Designing an antibody against a CopG domain protein

The starting design is an antibody Fv resting against a helical stretch of its target, a bacterial ribbon-helix-helix CopG domain-containing protein.

Target sequence: MIFLNKESDKKVRIKVRLYEEESEKLKRCASACGLSQSALIRQLCKGKAPKPQPQKEFWELLNALYDVHNSFQKCSKYEPSALEICKEIECLILDLQEAG

Starting design: VH: EVQLQESGPSLVKPSQTLSLTCSVTGDNVSNYIWSWIRKFPGNKLEYMGYIRYDGRTYYHPSLKSRISITRDTSKNQHYLQLSSVTTEDTATYYCANALGIYWGEGTLVTVSA VL: DIVLTQSPATLSVTPGDSVSLSCRASQSIAGALHWYQQKSHESPRLLIKYANSLLSGIPSRFSGSGSGTDFTLSINSVETEDFGMYFCQQNMRIPRTFGGGTKLEIK

Folding the sequences together gives this model.
Amino acid sequence: MIFLNKESDKKVRIKVRLYEEESEKLKRCASACGLSQSALIRQLCKGKAPKPQPQKEFWELLNALYDVHNSFQKCSKYEPSALEICKEIECLILDLQEAG
Amino acid sequence: EVQLQESGPSLVKPSQTLSLTCSVTGDNVSNYIWSWIRKFPGNKLEYMGYIRYDGRTYYHPSLKSRISITRDTSKNQHYLQLSSVTTEDTATYYCANALGIYWGEGTLVTVSA
Amino acid sequence: DIVLTQSPATLSVTPGDSVSLSCRASQSIAGALHWYQQKSHESPRLLIKYANSLLSGIPSRFSGSGSGTDFTLSINSVETEDFGMYFCQQNMRIPRTFGGGTKLEIK
Repeated sequence: MIFLNKESDKKVRIKVRLYEEESEKLKRCASACGLSQSALIRQLCKGKAPKPQPQKEFWELLNALYDVHNSFQKCSKYEPSALEICKEIECLILDLQEAG
Repeated sequence: EVQLQESGPSLVKPSQTLSLTCSVTGDNVSNYIWSWIRKFPGNKLEYMGYIRYDGRTYYHPSLKSRISITRDTSKNQHYLQLSSVTTEDTATYYCANALGIYWGEGTLVTVSA
Repeated sequence: DIVLTQSPATLSVTPGDSVSLSCRASQSIAGALHWYQQKSHESPRLLIKYANSLLSGIPSRFSGSGSGTDFTLSINSVETEDFGMYFCQQNMRIPRTFGGGTKLEIK
């Protein structure tokens, strides 16, 4: 559990390299959900699907998540923790599409 | 790097079960959500369904009673089974990942008496 | 089910021409439209996601536009490798559906 436990409120820093375009898309995605980048990533690691903002920003979120997924997929060979994030993002994309 | 190849019989008789295999190379089958798509004569495409990491599936509503998508991590393969086929199931069958980035070459399956 | 109507069914052009392919949805799909290319004897290839976002490795002569019900795939200065089928696909509502395709062929 990453948070919501008094003894586990401490956070561990994980370093991941992103291209500028990927970083900007991650920023926009988190903003569209009303979350910080760290909060979005933490929710994805817990298997949560954050509720998107109004419909226009929703589709921008899905587009950004697609690009982030591809970037984490490429990183997963070198950073095993990226694989779990990649899987959670993929599930989130499909969950959001199925909710329609 | 990731490569997909469909295999299975090219001819199936009506009322039988169509069984196809998608062989994955270049990565582990457990690292993707896998889907099947078919292309009918006349270029009509149909998204058939997918299987998630935890084994949950989504199936096209018109196929839900006849379709099964499964996987075998030890063989690095995933599978399509379509029961009770008719001539209307004649199509080229593709496996792909759920986001549509990687596709197999497709395999034509003809259903005829 | 959301019906996607592609027009024209066939488009005959000379290399170097600029073209536009239309996809119309039976109801609003906002920006949830993708474009695939399928050349002869090849598998489909995703070109554009979410109406206007090119995938990595797709030549910049391809572009997409539109929102709601009317969408356009544009190819600026068609090259010989661009001939083939083009399909639109919506991901707004279950089931996912495809258009009937546009064949881009040499004149």

Binder residues carry H: for the heavy chain or L: for the light, numbered sequentially along each chain; target residues have no prefix. The heavy chain covers Glu90 and Leu94 and forms salt bridges with Asp95 and Glu98, while the light chain lies against Trp59, Asn63 and Tyr66. All structures and binding changes come from a prediction model, not from measurement. Each trial alters the reference, meaning the best design so far.

Q: What happens with H:Ile33 to Leu in CDR-H1 and L:Tyr50 to Arg in CDR-L2?

A: Predicted affinity is essentially unchanged, and the reference stays. The leucine still covers Glu90 and Leu94 but loses the backbone hydrogen bond to Glu90. The arginine gives up Leu62 and Gln97 for hydrogen bonds to Asn63 and a salt bridge with Asp67. The pose shifts, and gains and losses seem to cancel.

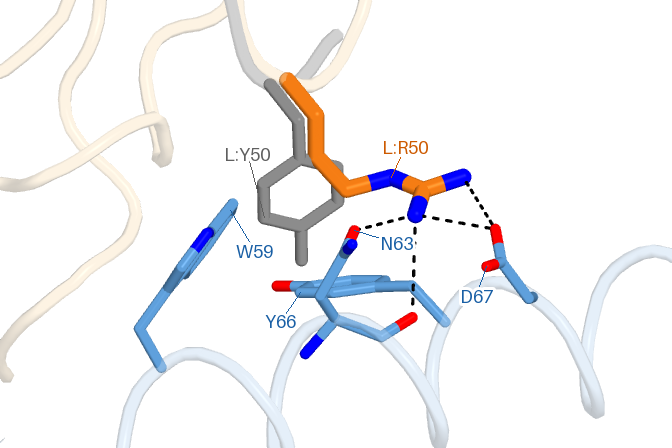
L:Tyr50 to Arg near Trp59, Asn63, Tyr66 and Asp67, with the old binder laid onto the new pose; old side chains are gray, new ones orange and target residues blue. The close-ups each come from a single predicted structure, whose polar contacts are dashed; some don't hold up in repeat predictions, and the text doesn't count them.

Q: How does the design fare with H:Asn31 to Asp in CDR-H1 and H:Arg52 to Asn in CDR-H2?

A: It ranks worse, so neither is kept. The model cannot place this variant reliably. H:Asn31 touched Leu83, and H:Arg52 paired with Asp95 and Glu98. A short, neutral asparagine cannot make those salt bridges, which may explain the drop.

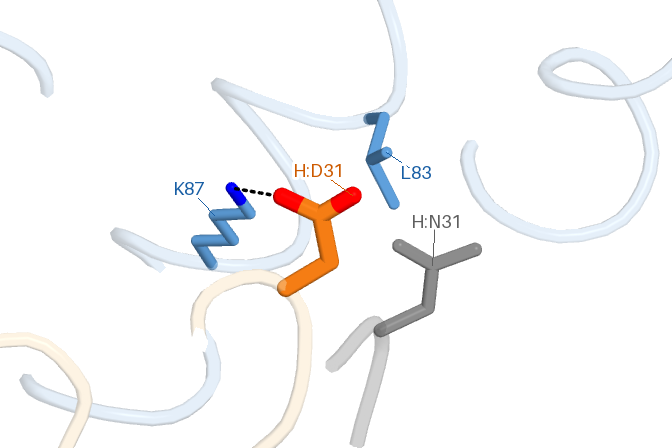
H:Asn31 to Asp, with Leu83 and Lys87.

Q: What about H:Arg52 to Phe, with L:Gly31 to Ala in CDR-L1?

A: The pair is expected to hurt and is dropped. Again the pose is uncertain. The glycine only grazed Trp59, so suspicion falls on the phenylalanine, which offers bulk but no charge to the acidic patch.

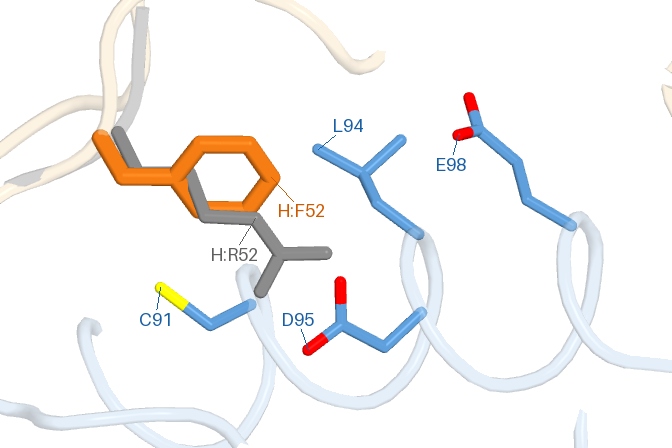
H:Arg52 to Phe, with Cys91, Leu94, Asp95 and Glu98.

Q: What follows from H:Tyr32 to His in CDR-H1 and L:Ala30 to Asp in CDR-L1?

A: Predicted affinity rises, making this the new reference. The histidine only brushes Gln73 and Glu90, and H:Asp27 now hydrogen-bonds to Gln73, where the tyrosine used to rest. L:Asp30 keeps the contact with Trp59, while L:Arg96 takes over the Glu98 salt bridge from H:Arg52. The benefit may lie in these indirect adjustments.

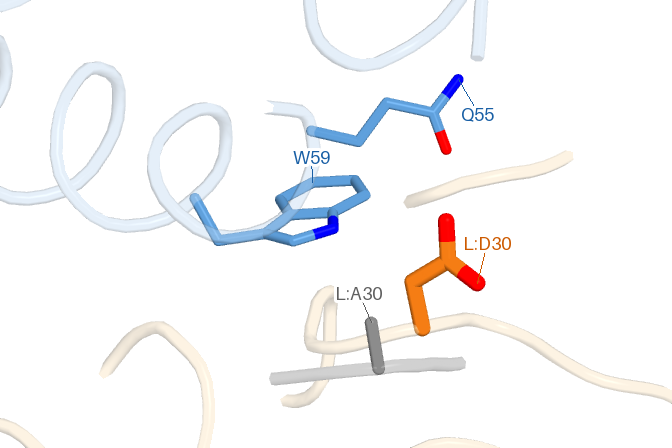
L:Ala30 to Asp, with Gln55 and Trp59.

Q: How do H:Arg52 to Ile, H:Tyr53 to Ser, L:Ser53 to Asp and L:Arg93 to Ile work together?

A: Predicted affinity falls sharply, and all are discarded. No dependable pose emerges. In CDR-H2, the arginine paired with Asp95 and the tyrosine engaged Lys87, Glu90 and Cys91. L:Ser53 hydrogen-bonded to Asn63, while L:Arg93 hardly reached Gly100. Too much changes to identify one cause.

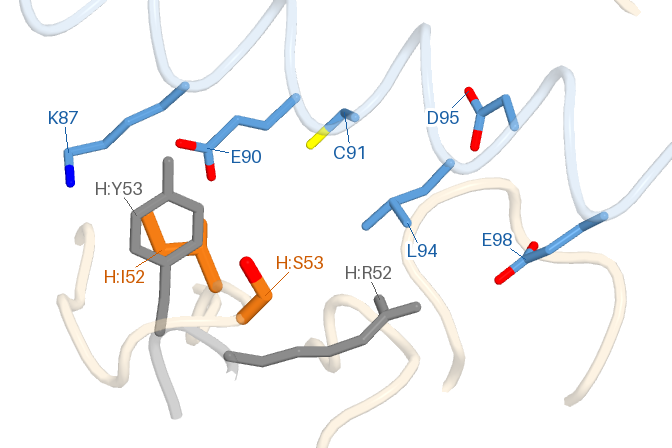
H:Tyr53 to Ser and H:Arg52 to Ile, with Lys87, Glu90, Cys91, Leu94, Asp95 and Glu98.

Q: What do L:Ser53 to Gly and L:Leu55 to Gln do in CDR-L2?

A: They are expected to help, and both enter the reference. Glycine gives up the serine's hydrogen bond to Asn63, and the glutamine just reaches Tyr66. Elsewhere, L:His34 gains a hydrogen bond to Tyr66 and H:Arg52 regains Glu98. Removing a side chain may let the loop settle better against the helix.

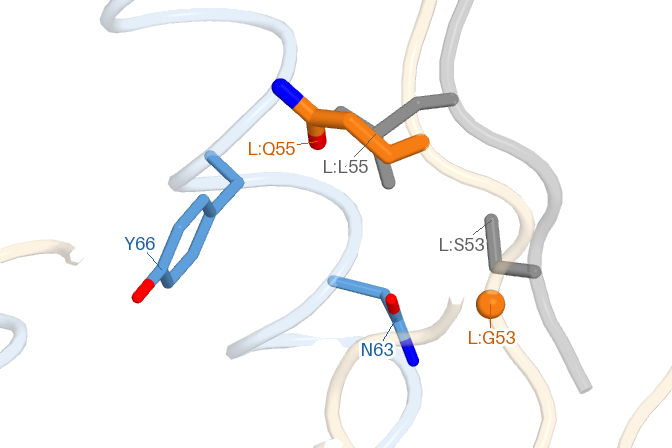
L:Ser53 to Gly and L:Leu55 to Gln, with Asn63 and Tyr66.

Q: What is the effect of H:Tyr53 to Gln with L:Gly53 to Leu?

A: The variant ranks far worse and is set aside. Its placement is unreliable. Glutamine removes the ring that lay against Lys87 and Cys91, and leucine adds bulk beside Asn63. Either could be responsible.

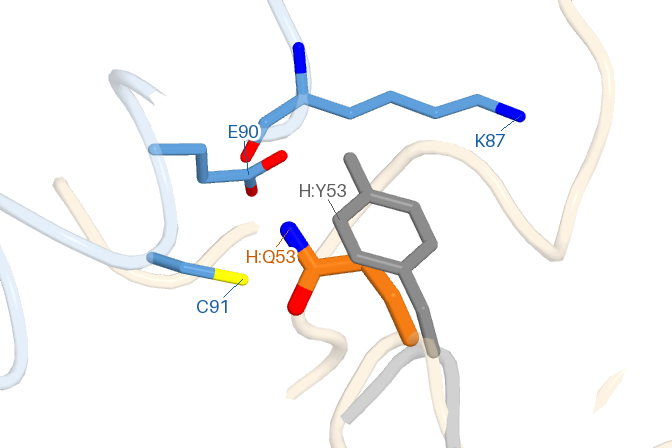
H:Tyr53 to Gln near Lys87, Glu90 and Cys91, with the variant laid onto the earlier design's pose.

Q: What comes of L:Gly31 to Tyr, plus L:Asn91 to Val, L:Met92 to Lys and L:Arg93 to Ser in CDR-L3?

A: Predicted affinity increases, and all are carried forward. The tyrosine lies against Lys56 and Trp59, adding an aromatic surface that glycine lacked. The lysine's long chain also meets Trp59, and it hydrogen-bonds to the backbone of Gly100, which methionine merely touched. Valine keeps the Gln97 contact, and position 93 stays out of steady contact. Fuller coverage of Trp59 is a plausible reason, though the credit is shared.

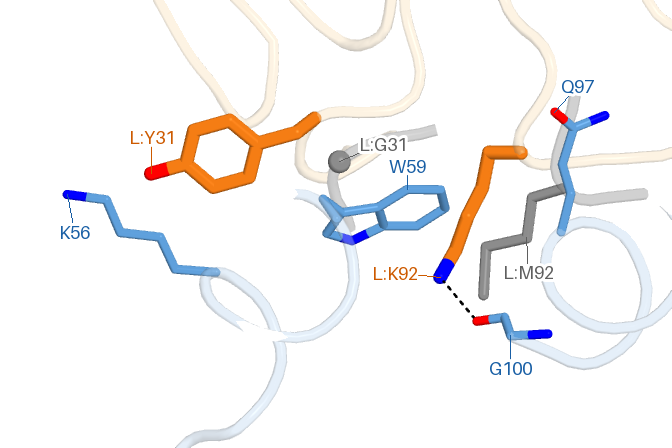
L:Met92 to Lys and L:Gly31 to Tyr, with Lys56, Trp59, Gln97 and Gly100.

Q: How does H:Tyr53 to Gln fare alongside L:Ile94 to Lys in CDR-L3?

A: The design ranks better and becomes the reference. The glutamine holds on to Lys87 but loses Glu90 and Cys91. The lysine forms a salt bridge with Glu98, where isoleucine had no steady partner by this stage. Since glutamine is tolerated here, L:Leu53 looks the likelier cause of the previous drop, although the surrounding design has also changed.

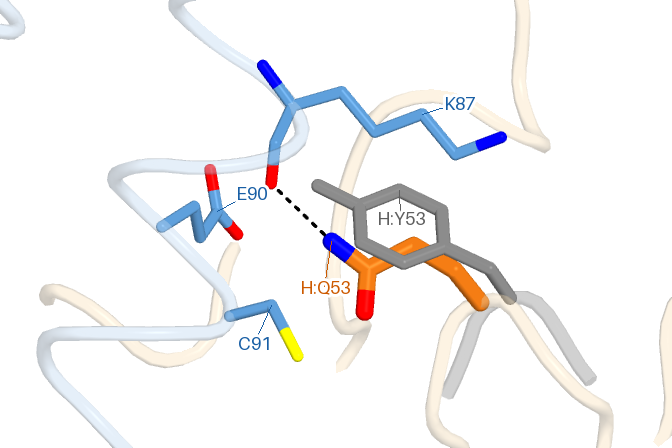
H:Tyr53 to Gln, with Lys87, Glu90 and Cys91.

Q: What happens with H:Arg52 to Asn, H:Tyr102 to Gln, L:Tyr50 to His and L:Arg96 to Leu?

A: Predicted affinity decreases steeply, so the reference stands. The histidine preserves the tyrosine's contacts and adds a hydrogen bond to Asn63, but the other new residues have no steady partners. Position 52 lets go of Leu94 and Asp95, and position 102, in CDR-H3, releases Gln73. Removing both arginines probably suits the acidic patch poorly.

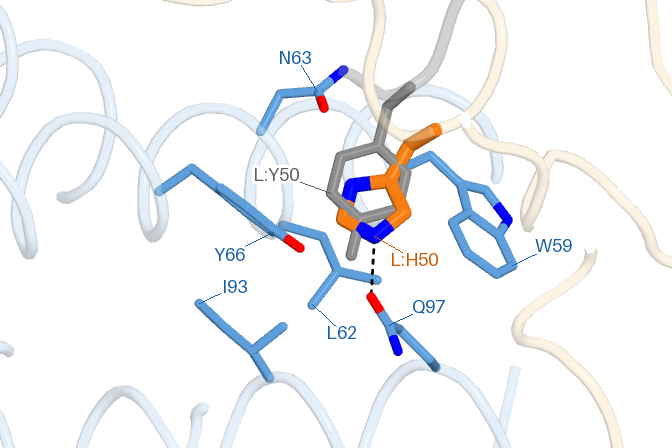
L:Tyr50 to His, with Trp59, Leu62, Asn63, Tyr66, Ile93 and Gln97.

Q: And H:Tyr50 to Asn in CDR-H2, with H:Leu99 to Val in CDR-H3?

A: These are expected to hurt and are not kept. The tyrosine covered Leu94 and hydrogen-bonded to Glu98; asparagine appears too short for either. Valine retains most of the leucine's contacts, trading His69 for Leu94, so the lost ring is the more visible cost.

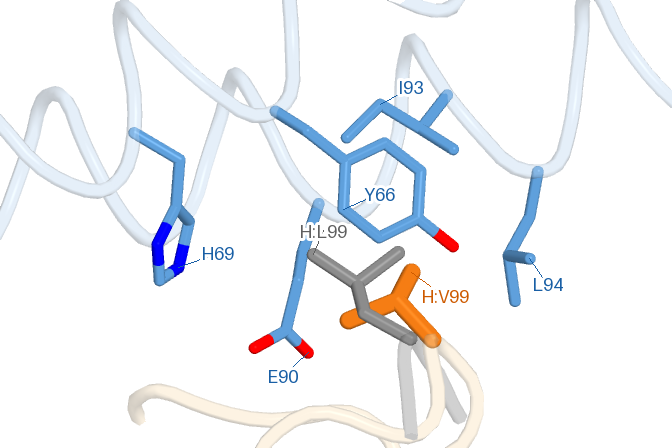
H:Leu99 to Val, with Tyr66, His69, Glu90, Ile93 and Leu94.

Q: What results from H:Asp27 to Gly in CDR-H1 and L:Gly53 to Thr?

A: Predicted affinity falls, leaving the reference in place. Glycine forfeits the hydrogen bond to Gln73. Threonine gains one to Asn63, but the framework residue L:Lys49 loses its own bonds there, and L:Leu46 leaves Tyr66. A side chain at position 53 may displace more useful contacts.

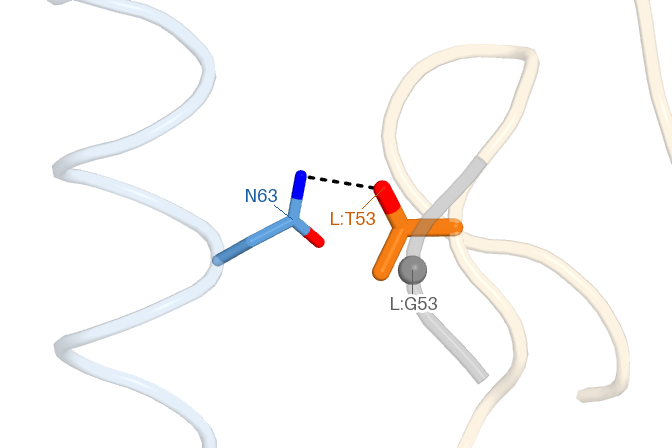
L:Gly53 to Thr, with Asn63.

Q: How about H:Ser30 to Pro in CDR-H1 and L:Val91 to Thr?

A: The pair ranks worse and is dropped. Proline, like serine, only skims Lys87. Threonine adds a hydrogen bond to Gln97, while L:Lys92 slips off Trp59. These small changes do not clearly explain the result.

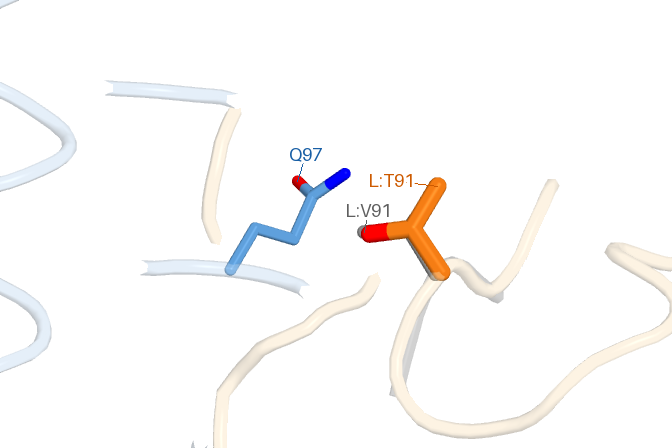
L:Val91 to Thr, with Gln97.

Q: What do H:Leu99 to Tyr and, in CDR-L2, L:Asn52 to Arg bring?

A: A large fall in predicted affinity, so neither stays. The tyrosine keeps the leucine's neighbours and hydrogen-bonds to His69, but the backbone bond to Tyr66 disappears. The arginine, replacing a residue that grazed Asn63, puts positive charge near Lys56. Crowding and repulsion may both contribute.

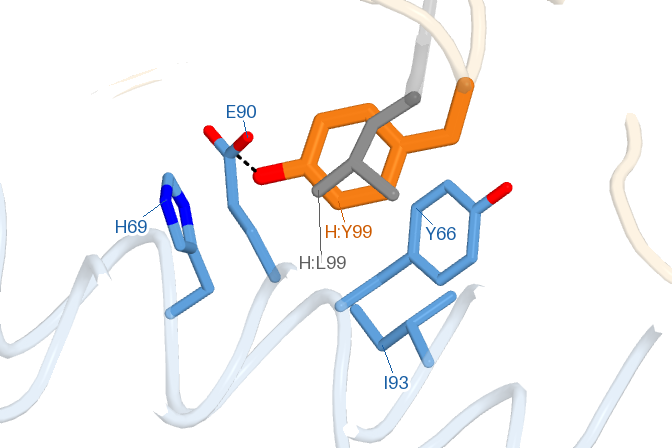
H:Leu99 to Tyr, with Tyr66, His69, Glu90 and Ile93.

Q: What is the outcome of H:Asp27 to Phe, H:Gln53 to Arg, H:Asn97 to Lys and H:Ala98 to Thr?

A: The design ranks far worse and is discarded. Phenylalanine swaps the Gln73 hydrogen bond for contact with Gln73 and Leu83. The arginine pairs with Glu88 but sits near the like-charged Lys87. In CDR-H3, lysine and threonine both bond to Glu90, which their predecessors scarcely reached. These gains leave the drop largely unexplained, though burying extra charge could be costly.

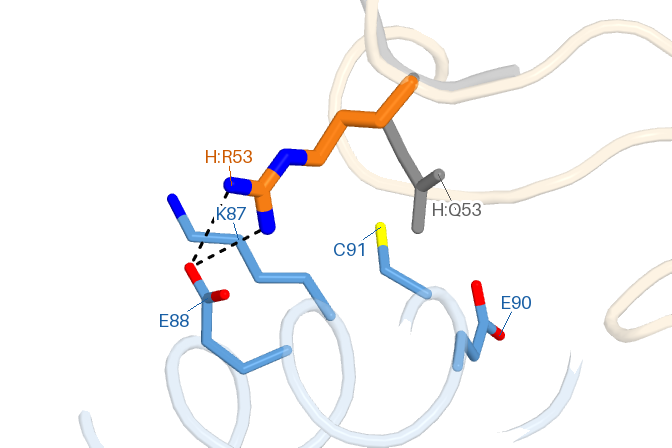
H:Gln53 to Arg, with Lys87, Glu88, Glu90 and Cys91.

Q: What about H:Asn97 to Ser, H:Leu99 to Tyr, L:Asp30 to Glu and L:Lys49 to Met?

A: Predicted affinity decreases, and the reference holds. Serine makes no steady contact, while glutamate reaches Gln55 and hydrogen-bonds to Trp59. The tyrosine bonds to the backbone of Glu90 and Leu94 but again loses the backbone bond to Tyr66. Methionine cannot keep the lysine's salt bridge with Asp67, and L:Leu46 and L:Tyr50 both leave Tyr66. A looser hold around Tyr66 may be the cost.

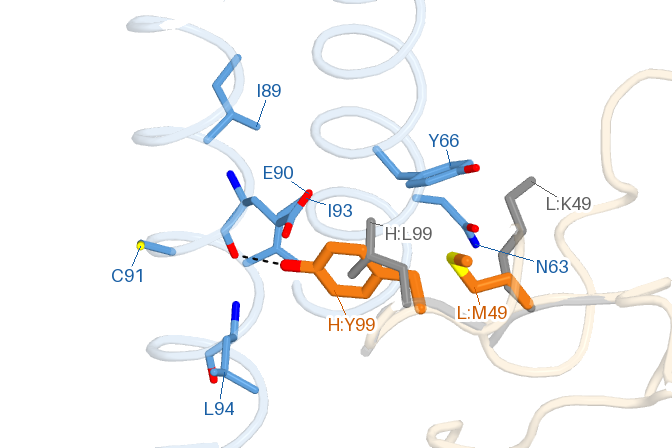
H:Leu99 to Tyr and L:Lys49 to Met near Asn63, Tyr66, Ile89, Glu90, Cys91, Ile93 and Leu94, with the old binder laid onto the new pose.

The best design overall is the reference established by H:Tyr53 to Gln and L:Ile94 to Lys. It ranks far better than the start, and its interface is predicted with confidence.

Final design: VH: EVQLQESGPSLVKPSQTLSLTCSVTGDNVSNHIWSWIRKFPGNKLEYMGYIRQDGRTYYHPSLKSRISITRDTSKNQHYLQLSSVTTEDTATYYCANALGIYWGEGTLVTVSA VL: DIVLTQSPATLSVTPGDSVSLSCRASQSIDYALHWYQQKSHESPRLLIKYANGLQSGIPSRFSGSGSGTDFTLSINSVETEDFGMYFCQQVKSKPRTFGGGTKLEIK

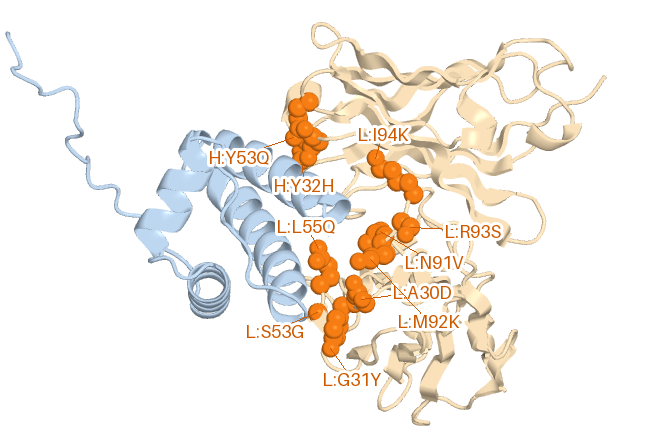
The whole final complex, with the target pale blue, the binder pale orange and side chains that differ from the start as orange spheres.

What does this target want from a binder? Replacements always came in groups, so preferences at single positions are inferences. The predictions favor positive side chains facing the acids: H:Arg52 at Asp95, L:Lys94 at Glu98 and L:Lys49 at Asp67. They favor aromatic or long side chains around Trp59, supplied by L:Tyr31, L:Tyr50 and L:Lys92, and a ring at H:Tyr50 over Leu94 and Glu98. H:Leu99 suits the surface between Tyr66 and Ile93, while H:Asp27 and H:His32 offer hydrogen bonds to Gln73 and Glu90, and L:Gly53 leaves room beside Asn63.

The predictions argue against removing H:Arg52, changing the size of H:Leu99, adding bulk at L:Gly53, or placing arginine near Lys56 or Lys87. They also give little reward for a new hydrogen bond that arrives at the expense of established contacts.